The target is the ferredoxin subunit of a naphthalene 1,2-dioxygenase system from Hyphomicrobiales, a small electron-transfer protein. The site spans strands and loops, combining many acidic side chains with several hydrophobic and a few basic ones. The binder is a nanobody. Every structure and binding outcome described here comes from computation, not measurement.

Target sequence: MADWVEACAVDDVEEEDVIRFDHGGRTFAVYRSPDDEFFATDGFCTHEKAHLADGLVMDDIIECPKHNGRFNYKTGQAKGAPVCVNLVTYPVKVAAGKVLIQIG

Starting nanobody: QVQLQESGGGLVQPGGSLRLSCAASGRILRIVAASWFRQAPGKEREFVAVAKYRSGRTFYADSVQGRFTVSRDDAKNTVYLQMNSLKPEDTAVYYCAIWELDPDNKLVLYWGQGTQVTVSA

Predicted starting complex, target first:
Amino acid sequence: MADWVEACAVDDVEEEDVIRFDHGGRTFAVYRSPDDEFFATDGFCTHEKAHLADGLVMDDIIECPKHNGRFNYKTGQAKGAPVCVNLVTYPVKVAAGKVLIQIG
Amino acid sequence: QVQLQESGGGLVQPGGSLRLSCAASGRILRIVAASWFRQAPGKEREFVAVAKYRSGRTFYADSVQGRFTVSRDDAKNTVYLQMNSLKPEDTAVYYCAIWELDPDNKLVLYWGQGTQVTVSA
């Protein structure tokens, strides 16, 4: 079943940045774009178990902190070697100053 | 292709200040971040500061927080590092680095040649 869960307050994520969100034994990355939109993916890079929240957000790109894997965090698309497997993305909405993600 | 040239390094006493410049030239498409790194003798290159172009946010290594300020002049394609309250530990070759997105959203990293900063009594 698809569940909407509160991941954070909007102010918990700085512009062009990312935070970690753990829920139900799973881990996620929650992004705030430079255009003030919110997105969510699985927390681990698909190439190695490095957490994307420790990485660097630049424009539409999240760069993994290990081995420099790069993805478009809005679509999950892997943007070249060493990564070739896309990230899973999750629907996000903002309500009453809170960022909610749909996990199921 | 982007070329980077650092300047402004030199010899300074502890407590002094220097302002480094990094001028970008050549075919510049879309810069998304500019950063400063440094390398002291016998040590690995370490992060110093970054300015993100879209958000305008800046980040600093703990060792320089409150003493160094990164800024930029987009009309001149130039990035600056203002270094205040310099310590002997800040002695290093300082490198400018620019992250650029090409039309296919591939990140390309360009490095400058480096400028020496020496802090000694």

Residues are numbered sequentially along each chain, not by an antibody scheme. Mutations are always in the nanobody, and each variant is made from and compared with the working design, the best so far.

## Variant 1

Val32Ser, Arg54Gln and Asn105Arg alter all three CDRs. Val32 rests on target Met58, Arg54 lies against target Pro34 and forms salt bridges with Asp35 and Asp59, and Asn105 grazes target Lys79. The predicted effect is negative. No reliable pose emerges, possibly because neutral glutamine cannot replace the salt bridges.

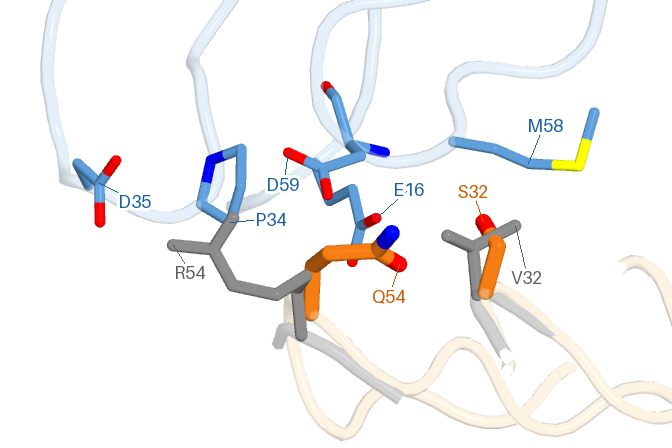
Arg54Gln and Val32Ser overlaid on the earlier pose near target Asp35, Met58 and Asp59, with old side chains gray, new ones orange and target residues blue. In every panel, a dashed line is a polar contact in that particular model; the text follows the consensus of the predictions, so the two can differ.

## Variant 2

Lys52Phe replaces a CDR2 lysine that hydrogen-bonds to the backbone of target Glu16 and Val57. Arg54Leu replaces the aspartate-binding arginine, and Leu107Asp a CDR3 contact with target Met58 and Arg70. The combination is computed to be strongly unfavorable. Its placement is uncertain, but removing positive charges while adding a negative one probably suits this acidic site poorly.

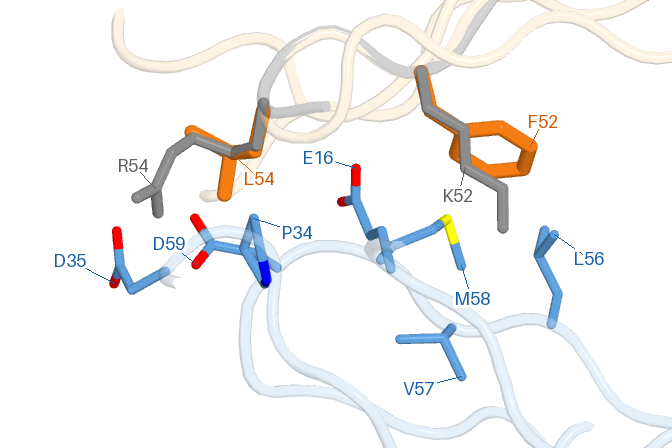
Lys52Phe and Arg54Leu overlaid on the earlier pose near target Glu16, Asp35, Val57 and Asp59.

## Variant 3

Ala33Gly and Leu101Asn change residues that touch target Met58 and Asp59, respectively, while Asp104Gly changes one with no lasting contact. Together they are expected to hurt. The complex is not confidently modelled; reduced nonpolar surface and more flexible loops may both contribute.

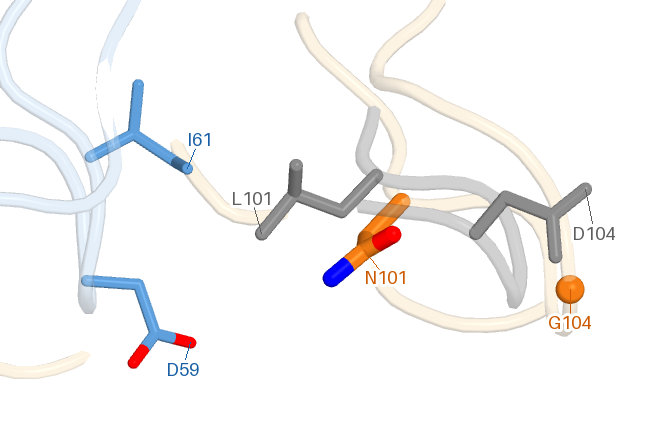
Leu101Asn and Asp104Gly overlaid on the earlier pose near target Asp59 and Ile61.

## Variant 4

Lys52Arg, Phe59Tyr and Leu107Asn replace the backbone-binding lysine, a ring that brushes target Asp17, and the leucine against target Met58 and Arg70. The computed result is unfavorable, with no dependable pose. Arginine keeps the charge but may not fit the same backbone oxygens, and asparagine offers less hydrophobic surface.

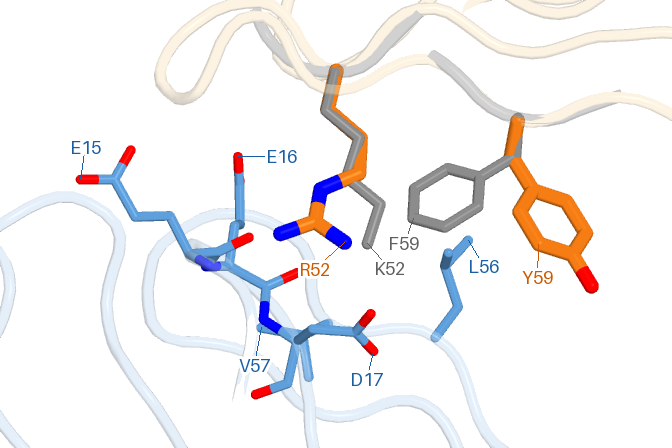
Lys52Arg and Phe59Tyr overlaid on the earlier pose near target Glu16, Asp17 and Val57.

## Variant 5

Asn105Gly and Lys106Trp lie in CDR3, where Asn105 grazes target Lys79 and Lys106 has no steady partner. The predicted effect is strongly positive, and this becomes the working design. Trp106 settles on target Lys79 and Gly80, binder Leu101 reaches target Ile61, and binder Asp104 gains a backbone hydrogen bond to Lys79. The indole plausibly adds buried surface while glycine lets the loop adjust, though their contributions are not separated.

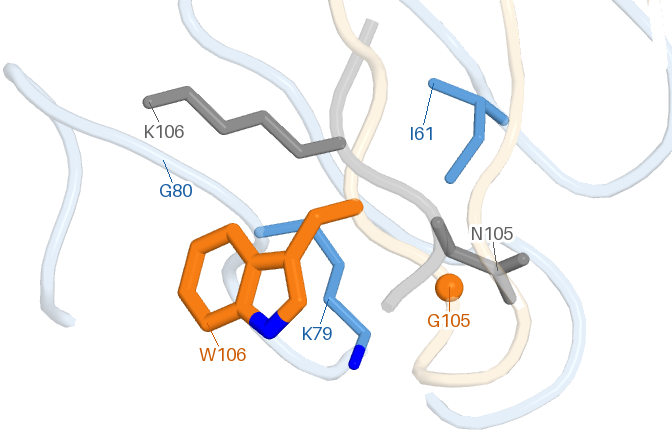
Lys106Trp and Asn105Gly beside target Ile61, Lys79 and Gly80.

## Variant 6

Ser55Tyr replaces a CDR2 serine that touches target Glu15 and hydrogen-bonds to Glu16 through both backbone and side chain. Gly105Trp and Trp106Glu alter the pair beside target Lys79. These mutations are expected to hurt greatly. No pose is trustworthy, but crowding at formerly small residues and loss of the Trp106 contact are possible causes.

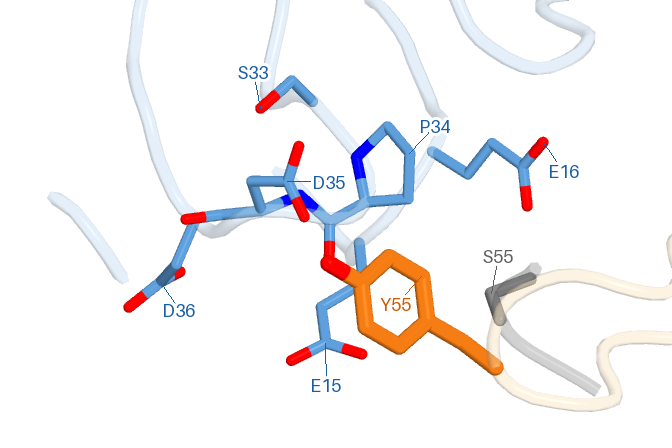
Ser55Tyr overlaid on the earlier pose near target Glu15, Glu16, Pro34 and Asp35.

## Variant 7

Val32Glu, Ser55Asp and Leu101Phe change the valine now against target Asp59, the serine bonded to target Glu16, and the leucine on target Asp59 and Ile61. The prediction is strongly unfavorable. The nanobody cannot be placed reliably, perhaps because its new carboxylates face acidic target residues.

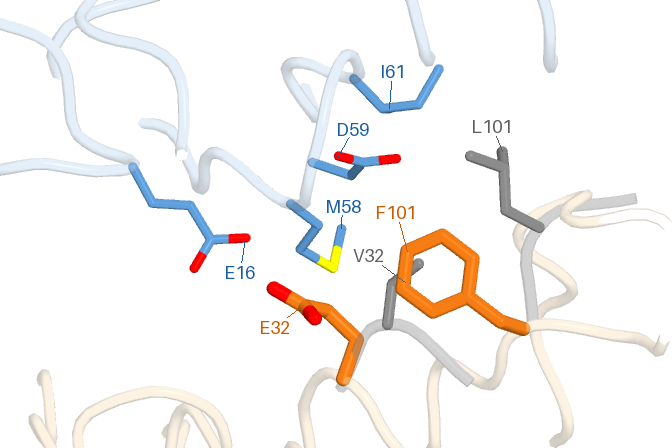
Val32Glu and Leu101Phe near target Met58, Asp59 and Ile61.

## Variant 8

Arg54Tyr and Leu107Gln replace the aspartate-binding arginine and the leucine on target Met58 and Arg70. Arg57Lys changes a CDR2 residue that touches target Glu14, bonds to the Glu15 backbone and pairs with Asp17. A large negative effect is predicted. The pose is unresolved, so lost salt bridges at binder position 54 are only a plausible explanation.

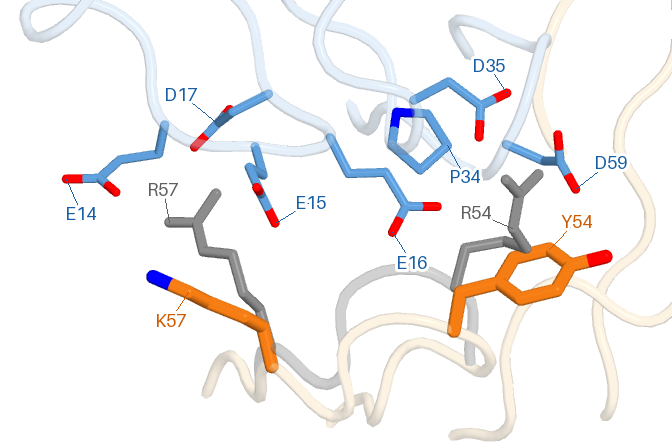
Arg54Tyr and Arg57Lys overlaid on the earlier pose near target Glu14, Asp17, Asp35 and Asp59.

## Variant 9

Ser55Asp changes the partner of target Glu16, and Trp99Phe shrinks a CDR3 ring lying on target Met58 and Glu63. The pair is computed to be highly unfavorable. Asp55 keeps the backbone hydrogen bond but loses the side-chain one and puts like charge beside Glu16, suggesting repulsion. Phe99 touches only Met58, and binder Arg54 loses its packing against target Asp59.

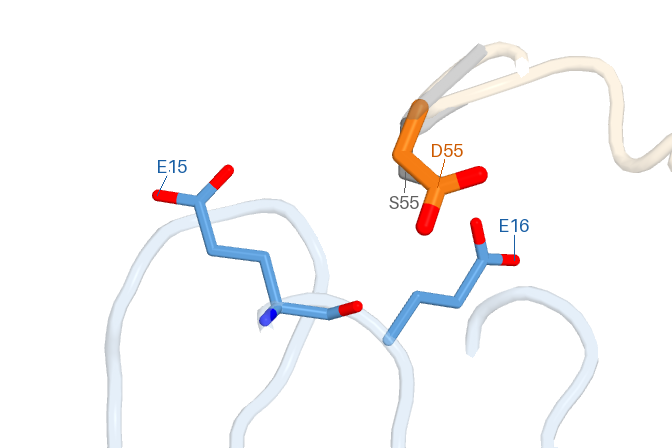
Ser55Asp beside target Glu15 and Glu16.

## Variant 10

Arg57Lys, Trp99Tyr and Leu107Val replace the arginine paired with target Asp17, the ring on target Met58 and Glu63, and the leucine on target Met58 and Arg70. They are expected to help, and all are carried forward. Lys57 forms a salt bridge with target Glu14 instead, Tyr99 adds a hydrogen bond to Glu63, and Val107 sits against target Ile61 and Arg70. Binder Val32 and Val50 also reach target Met58 and Leu56, respectively, so a closer overall fit may explain the gain.

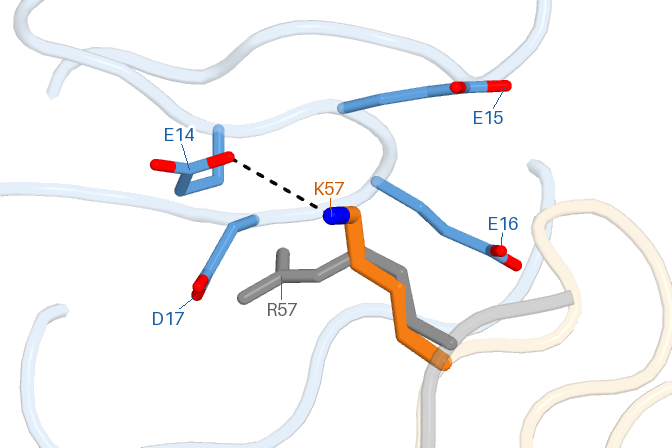
Arg57Lys beside target Glu14, Glu15, Glu16 and Asp17.

## Variant 11

Arg30Val replaces a CDR1 arginine paired with target Asp59, and Trp106Leu the ring on target Lys79 and Gly80. Here the predicted effect is negative. Val30 has no stable contact, Leu106 reaches only Lys79, and binder Leu101 leaves target Ile61. Either the missing salt bridge or the reduced packing could be responsible.

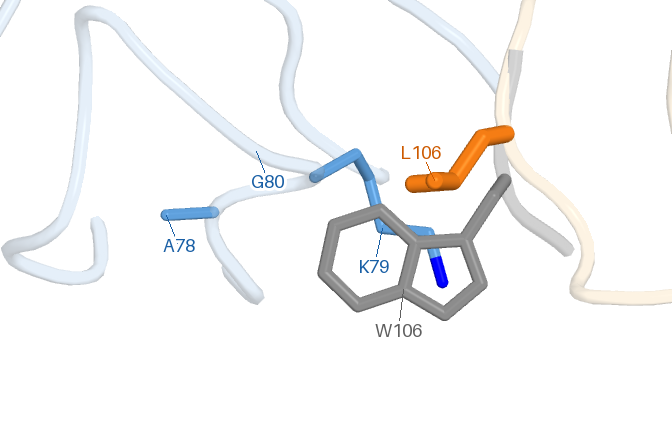
Trp106Leu beside target Ala78, Lys79 and Gly80.

## Variant 12

Arg54Glu reverses the charge facing target Asp35 and Asp59, while Gly105Phe enlarges a residue that skims target Ile61 and Lys79. This is expected to hurt severely. No convincing pose is found, consistent with repulsion between the glutamate and those aspartates, although the added ring may also matter.

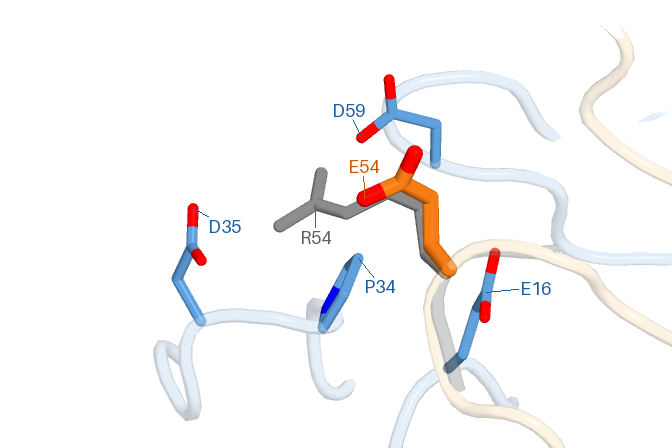
Arg54Glu near target Glu16, Pro34, Asp35 and Asp59.

## Variant 13

Arg54Lys, Phe59His and Val107Gln change the aspartate-binding arginine, the ring near target Asp17, and the valine on target Ile61 and Arg70. The computed outcome is very unfavorable. Lys54 pairs with target Asp35 but not Asp59, suggesting that charge alone cannot replace arginine's broad guanidinium group. His59 has no steady partner, Gln107 trades packing on Arg70 for a backbone hydrogen bond, and binder Val32 and Leu101 lose hydrophobic contacts.

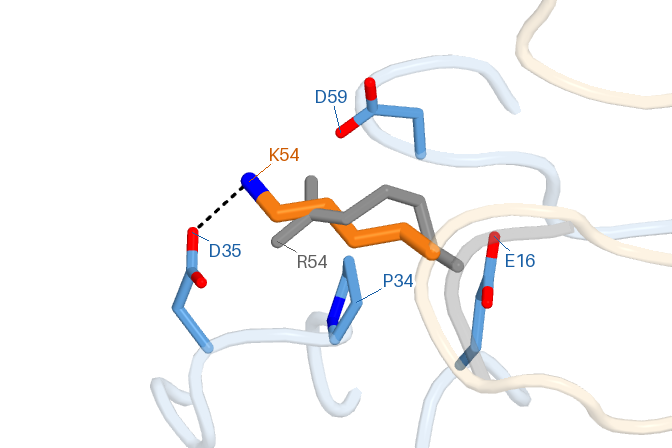
Arg54Lys beside target Pro34, Asp35 and Asp59.

## Variant 14

Ser55Lys and Tyr99Trp replace residues whose hydroxyls bond to target Glu16 and Glu63, respectively. Their predicted effect is strongly negative. Lys55 gains a salt bridge to target Glu15 and touches Pro34 but leaves Glu16, while Trp99 covers target Met58, Glu63 and Arg70. Since earlier working designs accommodate Trp99, the lost Glu16 bonds are the likelier main cost.

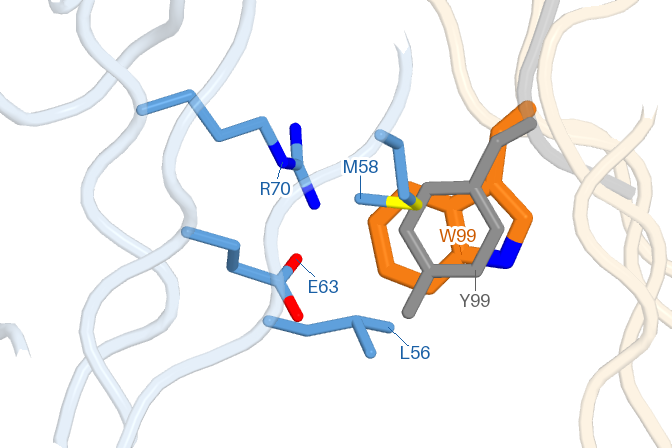
Tyr99Trp beside target Leu56, Met58, Glu63 and Arg70.

## Variant 15

Arg54Leu, Phe59Leu and Val107Ile revisit the arginine between target Asp35 and Asp59, the ring near target Asp17, and the valine on target Ile61 and Arg70. The set is expected to hurt substantially. Leu54 retains packing but no salt bridges, which probably accounts for much of the loss. Leu59 only brushes target Leu56, Ile107 keeps valine's partners, and binder Val32 and Leu101 again lose hydrophobic contacts.

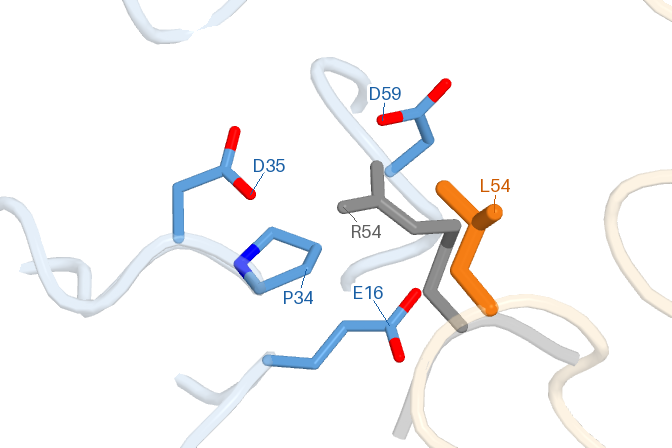
Arg54Leu beside target Pro34, Asp35 and Asp59.

## Variant 16

Ser55Tyr and Tyr99His change the hydrogen-bond partners of target Glu16 and Glu63. They are computed to be strongly unfavorable. His99 preserves the Glu63 bond, whereas Tyr55 abandons Glu16 for target Pro34 and Asp35. Binder Arg54 loses packing on target Pro34 and Asp59, suggesting that the bulky tyrosine displaces its neighbor.

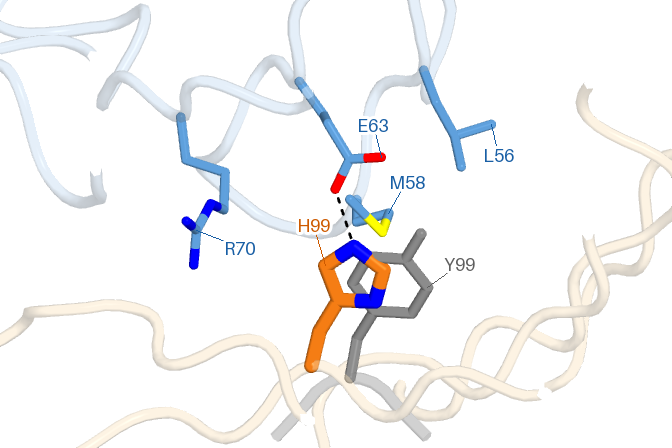
Tyr99His beside target Leu56, Met58, Glu63 and Arg70.

## Variant 17

Tyr99Phe removes the hydroxyl bonded to target Glu63, and Asp104His changes a residue whose backbone bonds to target Lys79. The predicted effect is essentially neutral, and the working design stays. Phe99 keeps target Met58 but loses Glu63, while His104 retains the backbone bond. The hydroxyl therefore seems dispensable, unless the mutations offset each other.

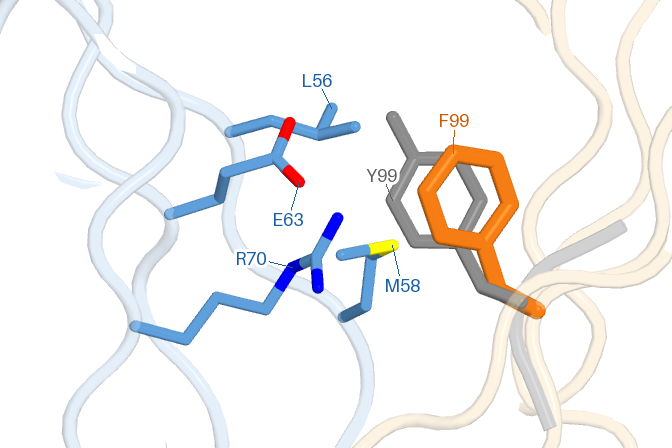
Tyr99Phe beside target Leu56, Met58, Glu63 and Arg70.

## Variant 18

Arg54His, Lys57Arg and Gly105Tyr replace the aspartate-binding arginine, the lysine paired with target Glu14, and the glycine near target Ile61 and Lys79. The prediction is strongly negative. His54 makes hydrogen bonds instead of salt bridges to target Asp35 and Asp59, Arg57 returns to target Asp17, and Tyr105 makes only glancing contact. Lost charge at binder position 54 is the most plausible cause.

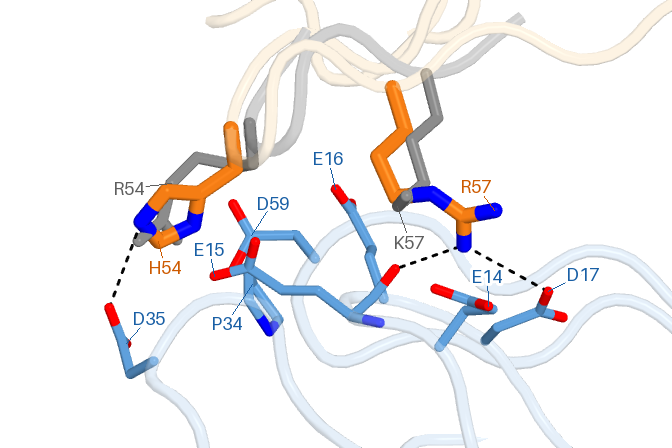
Arg54His and Lys57Arg beside target Glu14, Asp17, Asp35 and Asp59.

## Variant 19

Leu29Phe changes a CDR1 residue without steady contact, Val32Leu one on target Met58 and Asp59, and Ser55Thr the serine bonded to target Glu16. The combination is computed to be favorable and becomes the working design. Thr55 keeps the Glu16 bonds and gains packing on target Pro34, which may help. However, Phe29 has no stable partner, Leu32 makes only light contact, and binder Leu101 and Asp104 lose their respective links to target Ile61 and Lys79, so the contacts do not fully explain the gain.

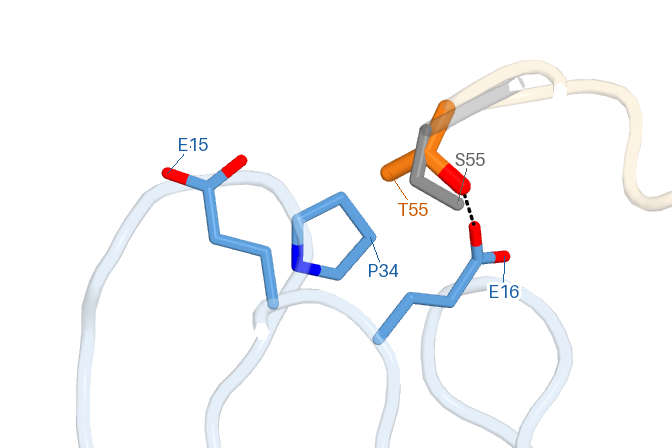
Ser55Thr beside target Glu15, Glu16 and Pro34.

## The resulting design and the target's preferences

Variant 19 is the best overall, with a confidently modelled interface and a large predicted improvement over the start. It carries Leu29Phe, Val32Leu, Ser55Thr, Arg57Lys, Trp99Tyr, Asn105Gly, Lys106Trp and Leu107Val.

Final nanobody: QVQLQESGGGLVQPGGSLRLSCAASGRIFRILAASWFRQAPGKEREFVAVAKYRTGKTFYADSVQGRFTVSRDDAKNTVYLQMNSLKPEDTAVYYCAIYELDPDGWVVLYWGQGTQVTVSA

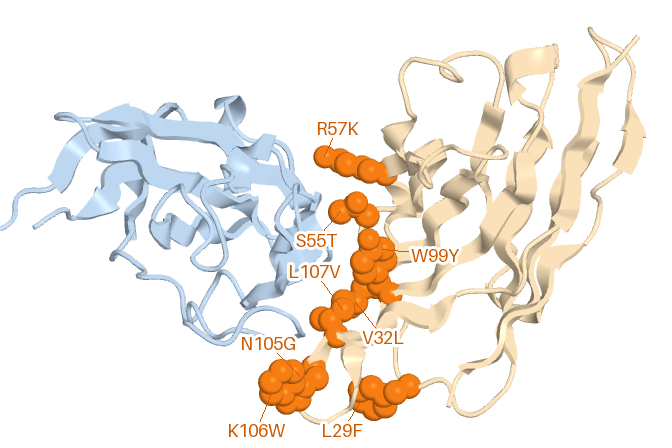
The final complex, with the target pale blue, the nanobody pale orange and side chains that differ from the start as orange spheres.

The predictions favor precisely placed positive charges against the target's acidic residues. Binder Arg54 spans target Asp35 and Asp59, and every variant replacing it fares worse, though always alongside other mutations. Binder Arg30 and Lys57 pair with target Asp59 and Glu14, respectively, and binder Lys52 holds the backbone of target Glu16 and Val57. At binder position 55, a small hydroxyl residue, serine or threonine, is preferred for bonding to target Glu16.

Elsewhere the predictions favor hydrophobic coverage: binder Ala33 and Val50 on target Met58 and Leu56, an aromatic residue at 99 over Met58, tryptophan at 106 on target Lys79 and Gly80 with glycine before it, and an aliphatic residue such as valine at 107 against target Ile61 and Arg70. They disfavor combinations that put carboxylates near the target's acids, bulky residues at binder positions 55 or 105, or polar side chains at 107.